Computed Effects of Mutations in an Antibody Fv Against a YbaB/EbfC Family Protein

The surface covered by this antibody is a largely helical face of the target. A hydrophobic patch lies at its centre, acidic side chains line one edge, and a loop containing tyrosine and proline lies at the other. The target is a YbaB/EbfC DNA-binding family protein from Pseudonocardia thermophila, and the sequence used may be a single domain of it. Every structure and every outcome below was computed by a model, not measured, and whether any of these designs binds in reality is unknown.

Target sequence: MRRPVAGSAPDAPWTVDELAAAVRERLPEATGVVADRTGTGLVVELAEAEGREARWRLTFPGMLAGLGGEPLTAAALIVRANVQEWCEVRDRYPDGLPGMTVRWFG

Starting binder, heavy chain (HC) and light chain (LC): VH: DVQLVESGGGLVQPGGSRKLSCAASGFTFSDYYMHWVRQAPEKGLEWVAYISHDGSIKYYADTVKGRFTISRDNPKNTLFLQMTSLRSEDTAMYYCARELKLFGLRIGALDVWGAGTTVTVSS VL: DIQLTQSPASLAVSLGQRVTISCRASESVEKRGLDLLQWYQQKPGQPPKLLIYAAMILHSGVPARFSGSGSGTDFSLNIHPVEEDDIAMYFCQQGKSDPWTFGGGTKLEIK

Backbone model:
Amino acid sequence: MRRPVAGSAPDAPWTVDELAAAVRERLPEATGVVADRTGTGLVVELAEAEGREARWRLTFPGMLAGLGGEPLTAAALIVRANVQEWCEVRDRYPDGLPGMTVRWFG
Amino acid sequence: DVQLVESGGGLVQPGGSRKLSCAASGFTFSDYYMHWVRQAPEKGLEWVAYISHDGSIKYYADTVKGRFTISRDNPKNTLFLQMTSLRSEDTAMYYCARELKLFGLRIGALDVWGAGTTVTVSS
Amino acid sequence: DIQLTQSPASLAVSLGQRVTISCRASESVEKRGLDLLQWYQQKPGQPPKLLIYAAMILHSGVPARFSGSGSGTDFSLNIHPVEEDDIAMYFCQQGKSDPWTFGGGTKLEIK
């Protein structure tokens, strides 16, 4: 049951672990999906391909809170779409896009 | 409040030039792709051009390519459209529009529009 | 170029009725599992106003009586119940590929 609270993530119809599983199912390159330190953002650890070690940590401030109003499947698709958008342009924007940051492990 | 204000329209002769400006306020201008969209009298909407958040990527409709140049001045929160070799078919209301961001994702939706500025190309 | 065909071109309905406006794309507007099809309302003398993006997501501040549906190439804007404030032109728009394109518009009147 969703309800907004000031400065924090609203209640979602799913847990962060459920979102993480749904994202990894749709994006095999995601080696980890967790809440950020504030509890309102999402962190995605990403490899170059399925079965490889993570090469990037993508941080999306506020994304977890902003997705709380969405069904699980829609939330997972939005996360995947955001990761793939950066992947398409990462040679030009290796450090991220407005609304996300990227740390490289290489 | 988020706002876009166009200026620079007016009457111009065929073959003439005109530079439109769009002043942005109430949001971080340098985070957004920006667009020009036009609407001829009693006609539909026609996308004209867009420019990426840092100005490095620009695209134009075929109807204006080679004649119009989109640019931006991020420190001054201003979008521009330089129009040259104007034709009667360029007569329209010109809108400045902001592209919606869904976190880092481009949808191509235009979530904020200015009131527009009219360019009339007439001899 | 992706061409968008709206139907009908115009319609008149009574207050409280349901309106369905169609938009067909000449090719899929799907990207990364989302349909990049938007709906706009334009009242006389005003700029367009975003109603729905990604085919089905209601833009902030838009009344819940507006809804979007469809996928791939066939999309609909629904208004139920129709109110007098809904007298306007309605446009669909695709954001999948350059050039961005709009449908020809649908004029809604109250009879």

Residues are numbered sequentially along each chain, not by an antibody numbering scheme. In the starting model, HC CDR3 covered the middle of the site. HC Phe103 packed on target Met63, Gly66, Leu67 and Ile78, while the backbones of HC Leu102, Gly104 and Leu105 hydrogen-bonded to target Asn82. HC CDR1 and CDR2 reached the loop around target Tyr93 and Pro98. On the other side, LC Arg32 formed salt bridges with target Glu85 and Glu88. Each mutation was made on the best design so far, called the parent sequence.

Trial 1. The mutation was LC L34M, in CDR1. In the parent sequence, LC Leu34 packed on target Ala81. LC L34M was predicted to leave the complex with the target about unchanged, and the parent sequence was kept. Met34 packed on the same alanine, so one flexible hydrophobic side chain probably did the work of another.

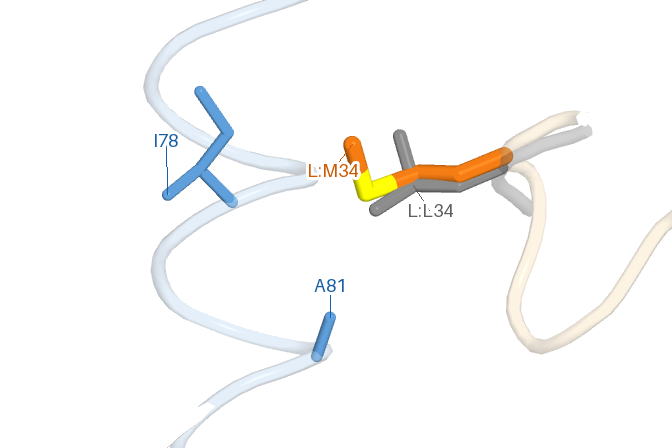
Close-up of LC L34M with target Ile78 and Ala81; the old side chain is gray, the new one orange and the target's residues blue. In every panel, a dashed line is a polar contact in that particular model; the text counts only contacts that most of the models share.

Trial 2. The mutation was HC F103S, in CDR3. Phe103 lay against target Met63, Gly66, Leu67 and Ile78. Due to HC F103S, the modelled interaction was undermined, and the parent sequence was retained. The new side chain could not be placed with confidence. Serine is small and polar, so the loss of hydrophobic contact in this parent sequence may account for the result.

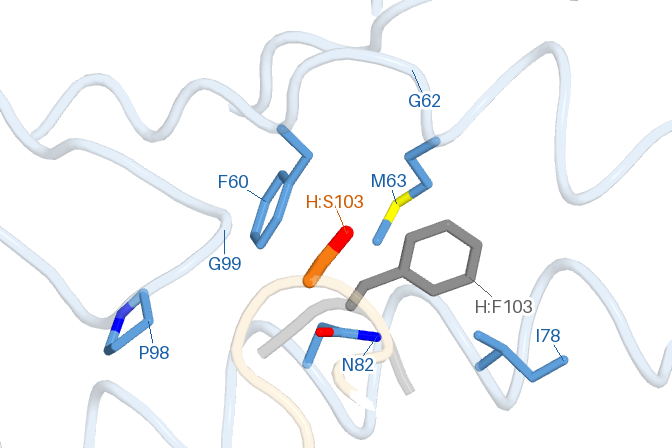
Close-up of HC F103S with target Phe60, Gly62, Met63, Ile78, Asn82, Pro98 and Gly99.

Trial 3. The mutation was HC L105H, also in CDR3. Leu105 packed on target Ala81, Asn82 and Glu85, and its backbone hydrogen-bonded to Asn82. With HC L105H made, the binder was predicted to bind the target worse, so the parent sequence stood. The position of His105 was uncertain in the model. A plausible reason is that a polar ring replaced a purely hydrophobic side chain beside Ala81.

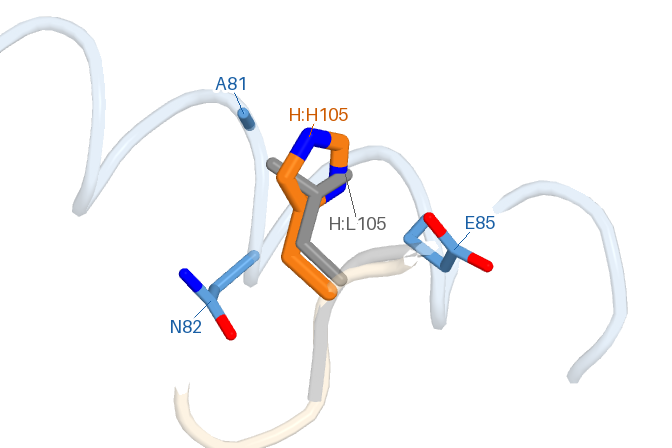
Close-up of HC L105H with target Ala81, Asn82 and Glu85.

Trial 4. The mutation was HC L102I, in CDR3. Leu102 packed on target Ile78 and made a backbone hydrogen bond to target Asn82. On this prediction, HC L102I would make binding stronger, and it was carried into the parent sequence. Yet Ile102 made only slight contact with Ile78 and Asn82, and HC Phe103 no longer packed on target Gly66 or Ile78. The contacts therefore do not explain the gain.

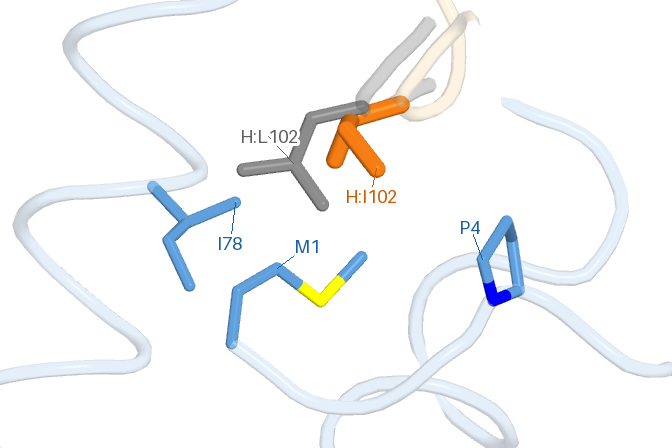
Close-up of HC L102I with target Met1, Pro4 and Ile78.

Trial 5. The mutation was HC H53W, in CDR2. His53 packed on target Tyr93 and Pro98, at the loop edge of the site. HC H53W was expected to strengthen the complex with the target by a large margin, and it joined the parent sequence. Trp53 rested on the same two residues. Its larger aromatic surface probably suited the tyrosine and proline better than the smaller, more polar histidine had.

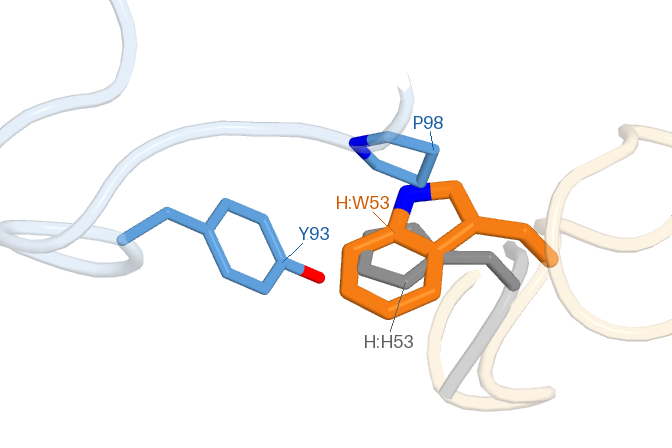
Close-up of HC H53W with target Tyr93 and Pro98.

Trial 6. The mutation was HC K101V, near the start of CDR3. Lys101 made only light contact with target Pro98 and Gly99. Due to HC K101V, the predicted interaction was severely undermined, and the parent sequence did not change. Val101 held no lasting contact with the target. The backbone of HC Gly104 exchanged its hydrogen bond to target Asn82 for one to the backbone of Pro98, and HC Ile57 stopped packing on target Arg92. The loss may thus reflect a rearranged CDR3 more than the few contacts of Lys101 itself.

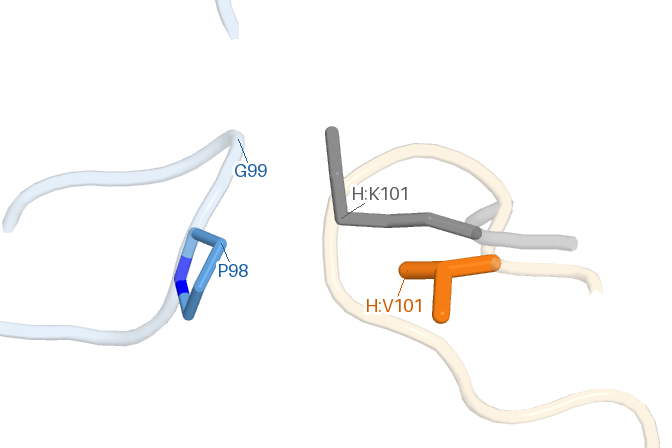
Close-up of HC K101V with target Pro98 and Gly99.

Trial 7. The mutation was HC I107M, late in CDR3. Ile107 had no stable contact with the target. With HC I107M made, the binder was predicted to bind the target worse, and the parent sequence was kept. Met107 did not reach the target either, so the contacts offer no explanation.

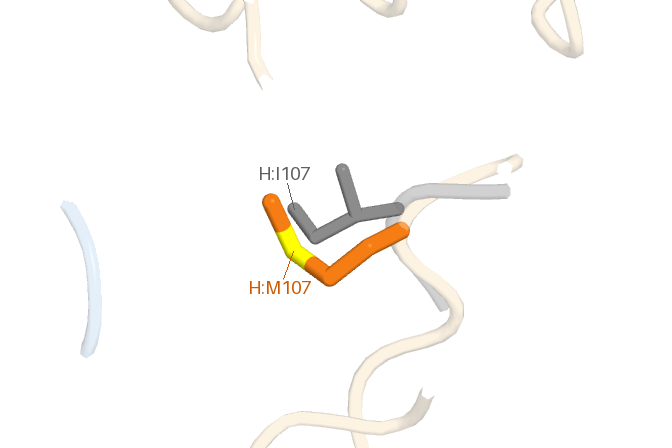
Close-up of HC I107M, with no target residue close enough to be drawn.

Trial 8. The mutation was HC L105K. In the parent sequence, Leu105 still packed on target Ala81, Asn82 and Glu85, with its backbone hydrogen-bonded to Asn82. On this prediction, HC L105K would make binding much weaker, and it was not adopted. Lys105 formed a salt bridge with target Glu85 and packed on Ile78 and Asn82, but the whole binder shifted. HC Trp53 lost both Tyr93 and Pro98, and HC Asp31 lost Pro98. The new salt bridge apparently did not repay the loss of the hydrophobic side chain and the loop contacts.

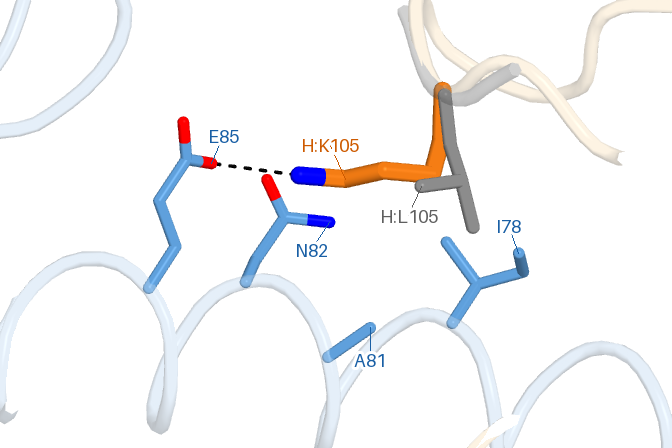
Close-up of HC L105K with target Ile78, Ala81, Asn82 and Glu85, the old binder laid onto the new pose.

Trial 9. Two mutations were made together, HC I102S and LC R32Y. The backbone of Ile102 hydrogen-bonded to target Asn82. LC Arg32 packed on target Ala81, Gln84 and Glu85, formed salt bridges with Glu85 and Glu88, and made a backbone hydrogen bond to Arg80. The pair was expected to weaken the complex with the target greatly, and the parent sequence remained in place. Ser102 only grazed Pro98 and Gly99. LC Tyr32 kept its packing and its backbone bond, and hydrogen-bonded to Glu85, but an uncharged side chain cannot form a salt bridge. The binder also shifted, and HC Trp53 lost Tyr93. The trial cannot divide the blame between the two mutations.

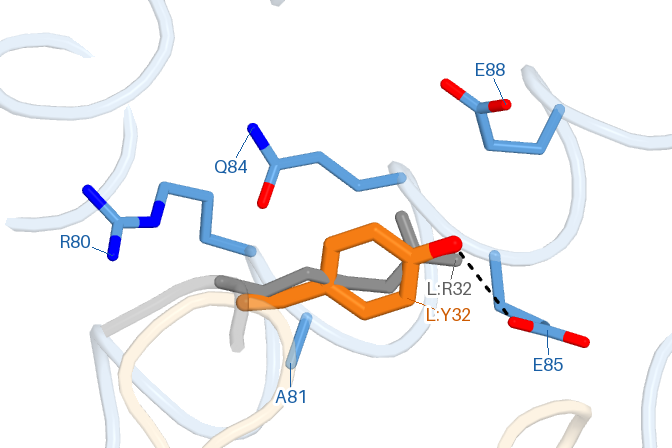
Close-up of LC R32Y with target Arg80, Ala81, Gln84, Glu85 and Glu88.

Trial 10. The mutation was LC K31Q, in CDR1. Lys31 came only lightly into contact with target Glu88. Due to LC K31Q, the modelled interaction was undermined, and the parent sequence was retained. Gln31 had no stable contact with the target. Losing a positive charge near an acidic edge is a likely reason.

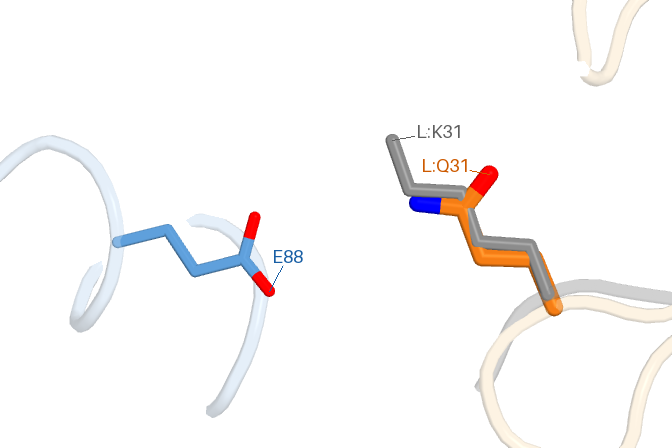
Close-up of LC K31Q with target Glu88.

Trial 11. Two mutations were combined, HC G104H and LC G33Y. The backbone of HC Gly104 hydrogen-bonded to target Asn82, and LC Gly33 lightly touched Leu77 and Arg80. With both made, the binder was predicted to bind the target far worse, and neither was carried forward. This happened despite new contacts: His104 packed on Phe60, Gly99 and Met100, its side chain hydrogen-bonded to the backbone of Pro98, and LC Tyr33 packed on Arg80. HC Leu105, however, no longer packed on Asn82 or Glu85. The added bulk may have disturbed the fit nearby, though the two mutations were not separated.

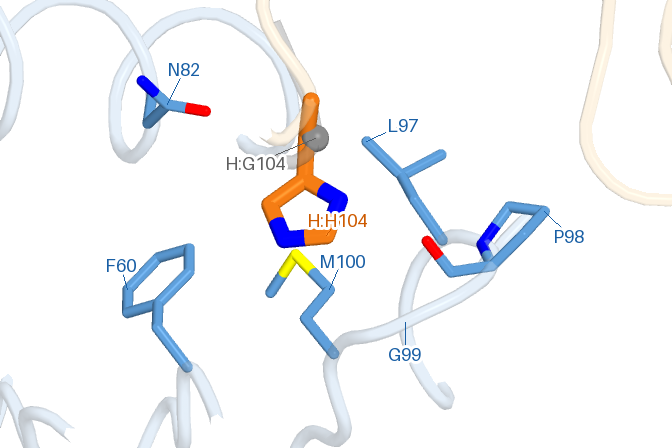
Close-up of HC G104H with target Phe60, Asn82, Leu97, Pro98, Gly99 and Met100.

Trial 12. The mutation was HC D54S, in CDR2. Asp54 packed on target Tyr93 and hydrogen-bonded to it. On this prediction, HC D54S would make binding much weaker, and the parent sequence was unchanged. Ser54 made no lasting contact, and the hydrogen bond from HC Ser56 to Tyr93 also disappeared. The shorter, uncharged side chain probably could not replace the aspartate's contact with the tyrosine.

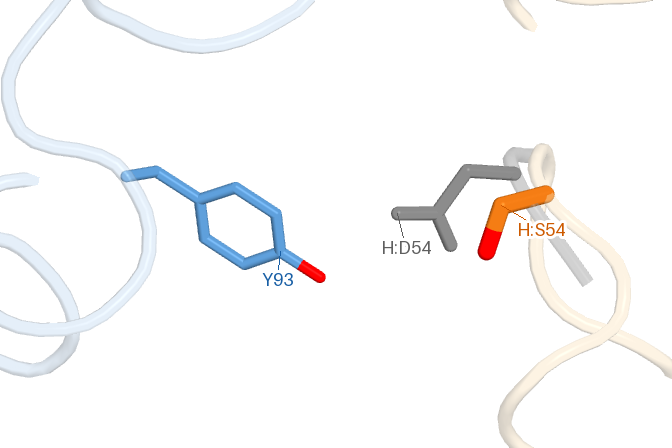
Close-up of HC D54S with target Tyr93.

Trial 13. Two CDR3 mutations were made together, HC F103G and HC I107M. Phe103 packed on target Met63 and Leu67, whereas Ile107 had no stable contact. The pair was expected to strengthen the complex with the target, and both entered the parent sequence. Gly103 touched its surroundings only lightly, while HC Ile102 now packed on Met63, Leu67 and Ile78, and Met107 packed on Ile78. Removing the large ring may have let these neighbours fill the hydrophobic patch. The hydrogen bonds from HC Asp54 and Ser56 to Tyr93 were lost, so the gain came with a cost at the loop. The share owed to each mutation is unknown.

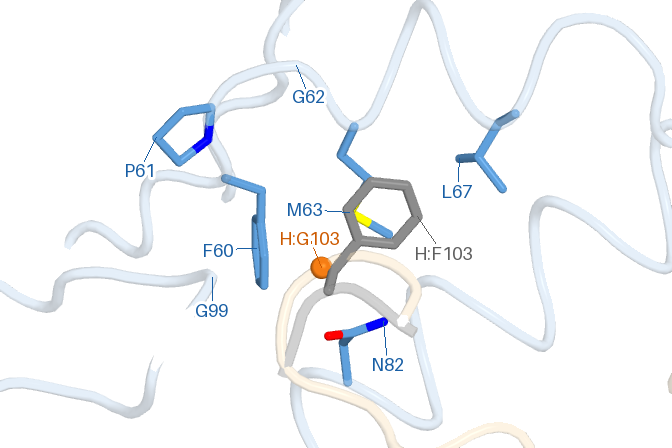
Close-up of HC F103G with target Phe60, Pro61, Gly62, Met63, Leu67, Asn82 and Gly99.

Trial 14. The mutations were HC I102K and LC W100I. Ile102 packed on target Met63, Leu67 and Ile78, and its backbone hydrogen-bonded to Asn82; LC Trp100 had no stable contact. Due to the pair, the predicted interaction was severely undermined, and the parent sequence was kept. Lys102 retained the backbone bond and its side chain hydrogen-bonded to the backbone of Gly66, but the hydrophobic packing was gone. LC Ile100 still did not touch the target. A charged side chain in a greasy patch is a plausible cause, although the effect of LC W100I was not isolated.

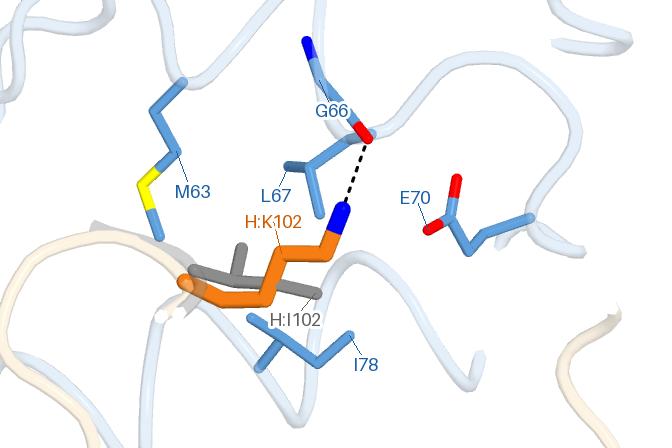
Close-up of HC I102K with target Met63, Gly66, Leu67, Glu70 and Ile78.

Trial 15. The mutation was LC G33S, in CDR1. Gly33 lightly touched target Leu77 and Arg80. With LC G33S made, the binder was predicted to bind the target about equally well, and the parent sequence stood. Ser33 packed on Leu77 and hydrogen-bonded to Arg80, while LC Leu34 lost its packing on Leu77. The gain and the loss may have offset each other.

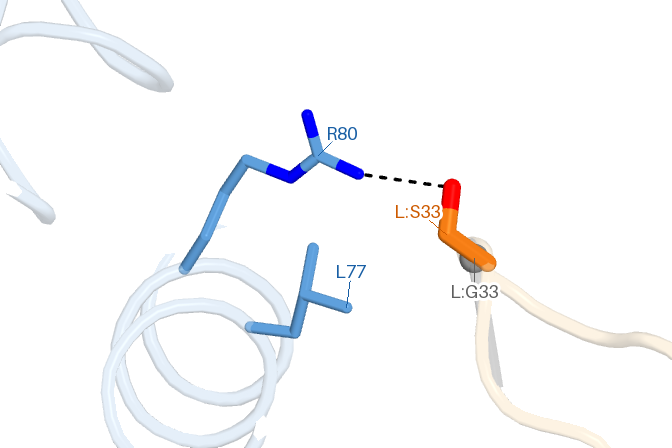
Close-up of LC G33S with target Leu77 and Arg80.

The best design overall was the parent sequence left by trial 13, which carries HC H53W, L102I, F103G and I107M. Its predicted binding was far stronger than that of the starting binder.

Final binder, heavy chain and light chain: VH: DVQLVESGGGLVQPGGSRKLSCAASGFTFSDYYMHWVRQAPEKGLEWVAYISWDGSIKYYADTVKGRFTISRDNPKNTLFLQMTSLRSEDTAMYYCARELKIGGLRMGALDVWGAGTTVTVSS VL: DIQLTQSPASLAVSLGQRVTISCRASESVEKRGLDLLQWYQQKPGQPPKLLIYAAMILHSGVPARFSGSGSGTDFSLNIHPVEEDDIAMYFCQQGKSDPWTFGGGTKLEIK

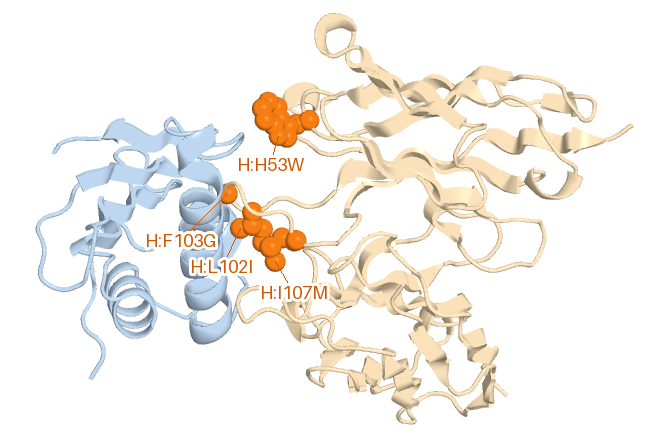
The whole final complex, with the target pale blue, the binder pale orange and the side chains that differ from the start shown as orange spheres.

The predictions favor a binder that meets this target in three ways. First, the patch formed by target Met63, Leu67 and Ile78 calls for compact hydrophobic side chains from HC CDR3. Isoleucine at HC 102 was favored over leucine, and both trials that placed a polar or charged residue there fared far worse, though each included a second mutation. HC 105 should stay leucine, since histidine and lysine both weakened predicted binding. Glycine at HC 103 was favorable only alongside methionine at HC 107; serine at 103 and methionine at 107 each did worse when tried alone in earlier parent sequences. HC Gly104 is best left small, with the caution that its replacement was tested only in a pair.

Second, the loop at target Tyr93 and Pro98 favors a broad aromatic side chain at HC 53, where tryptophan brought a large predicted gain. Aspartate at HC 54 is worth keeping, although its hydrogen bond to Tyr93 was absent from the final model. HC Lys101 should also be kept, even though its direct contacts were slight.

Third, the acidic edge at target Glu85 and Glu88 suits positive charge on the light chain. Lysine at LC 31 was favored over glutamine, and arginine at LC 32 formed salt bridges there, though its replacement was never tested alone. LC 33 and 34 tolerated small or conservative changes. What the predictions advise against is polarity or charge pushed into the hydrophobic centre, even where it gains a new hydrogen bond or salt bridge.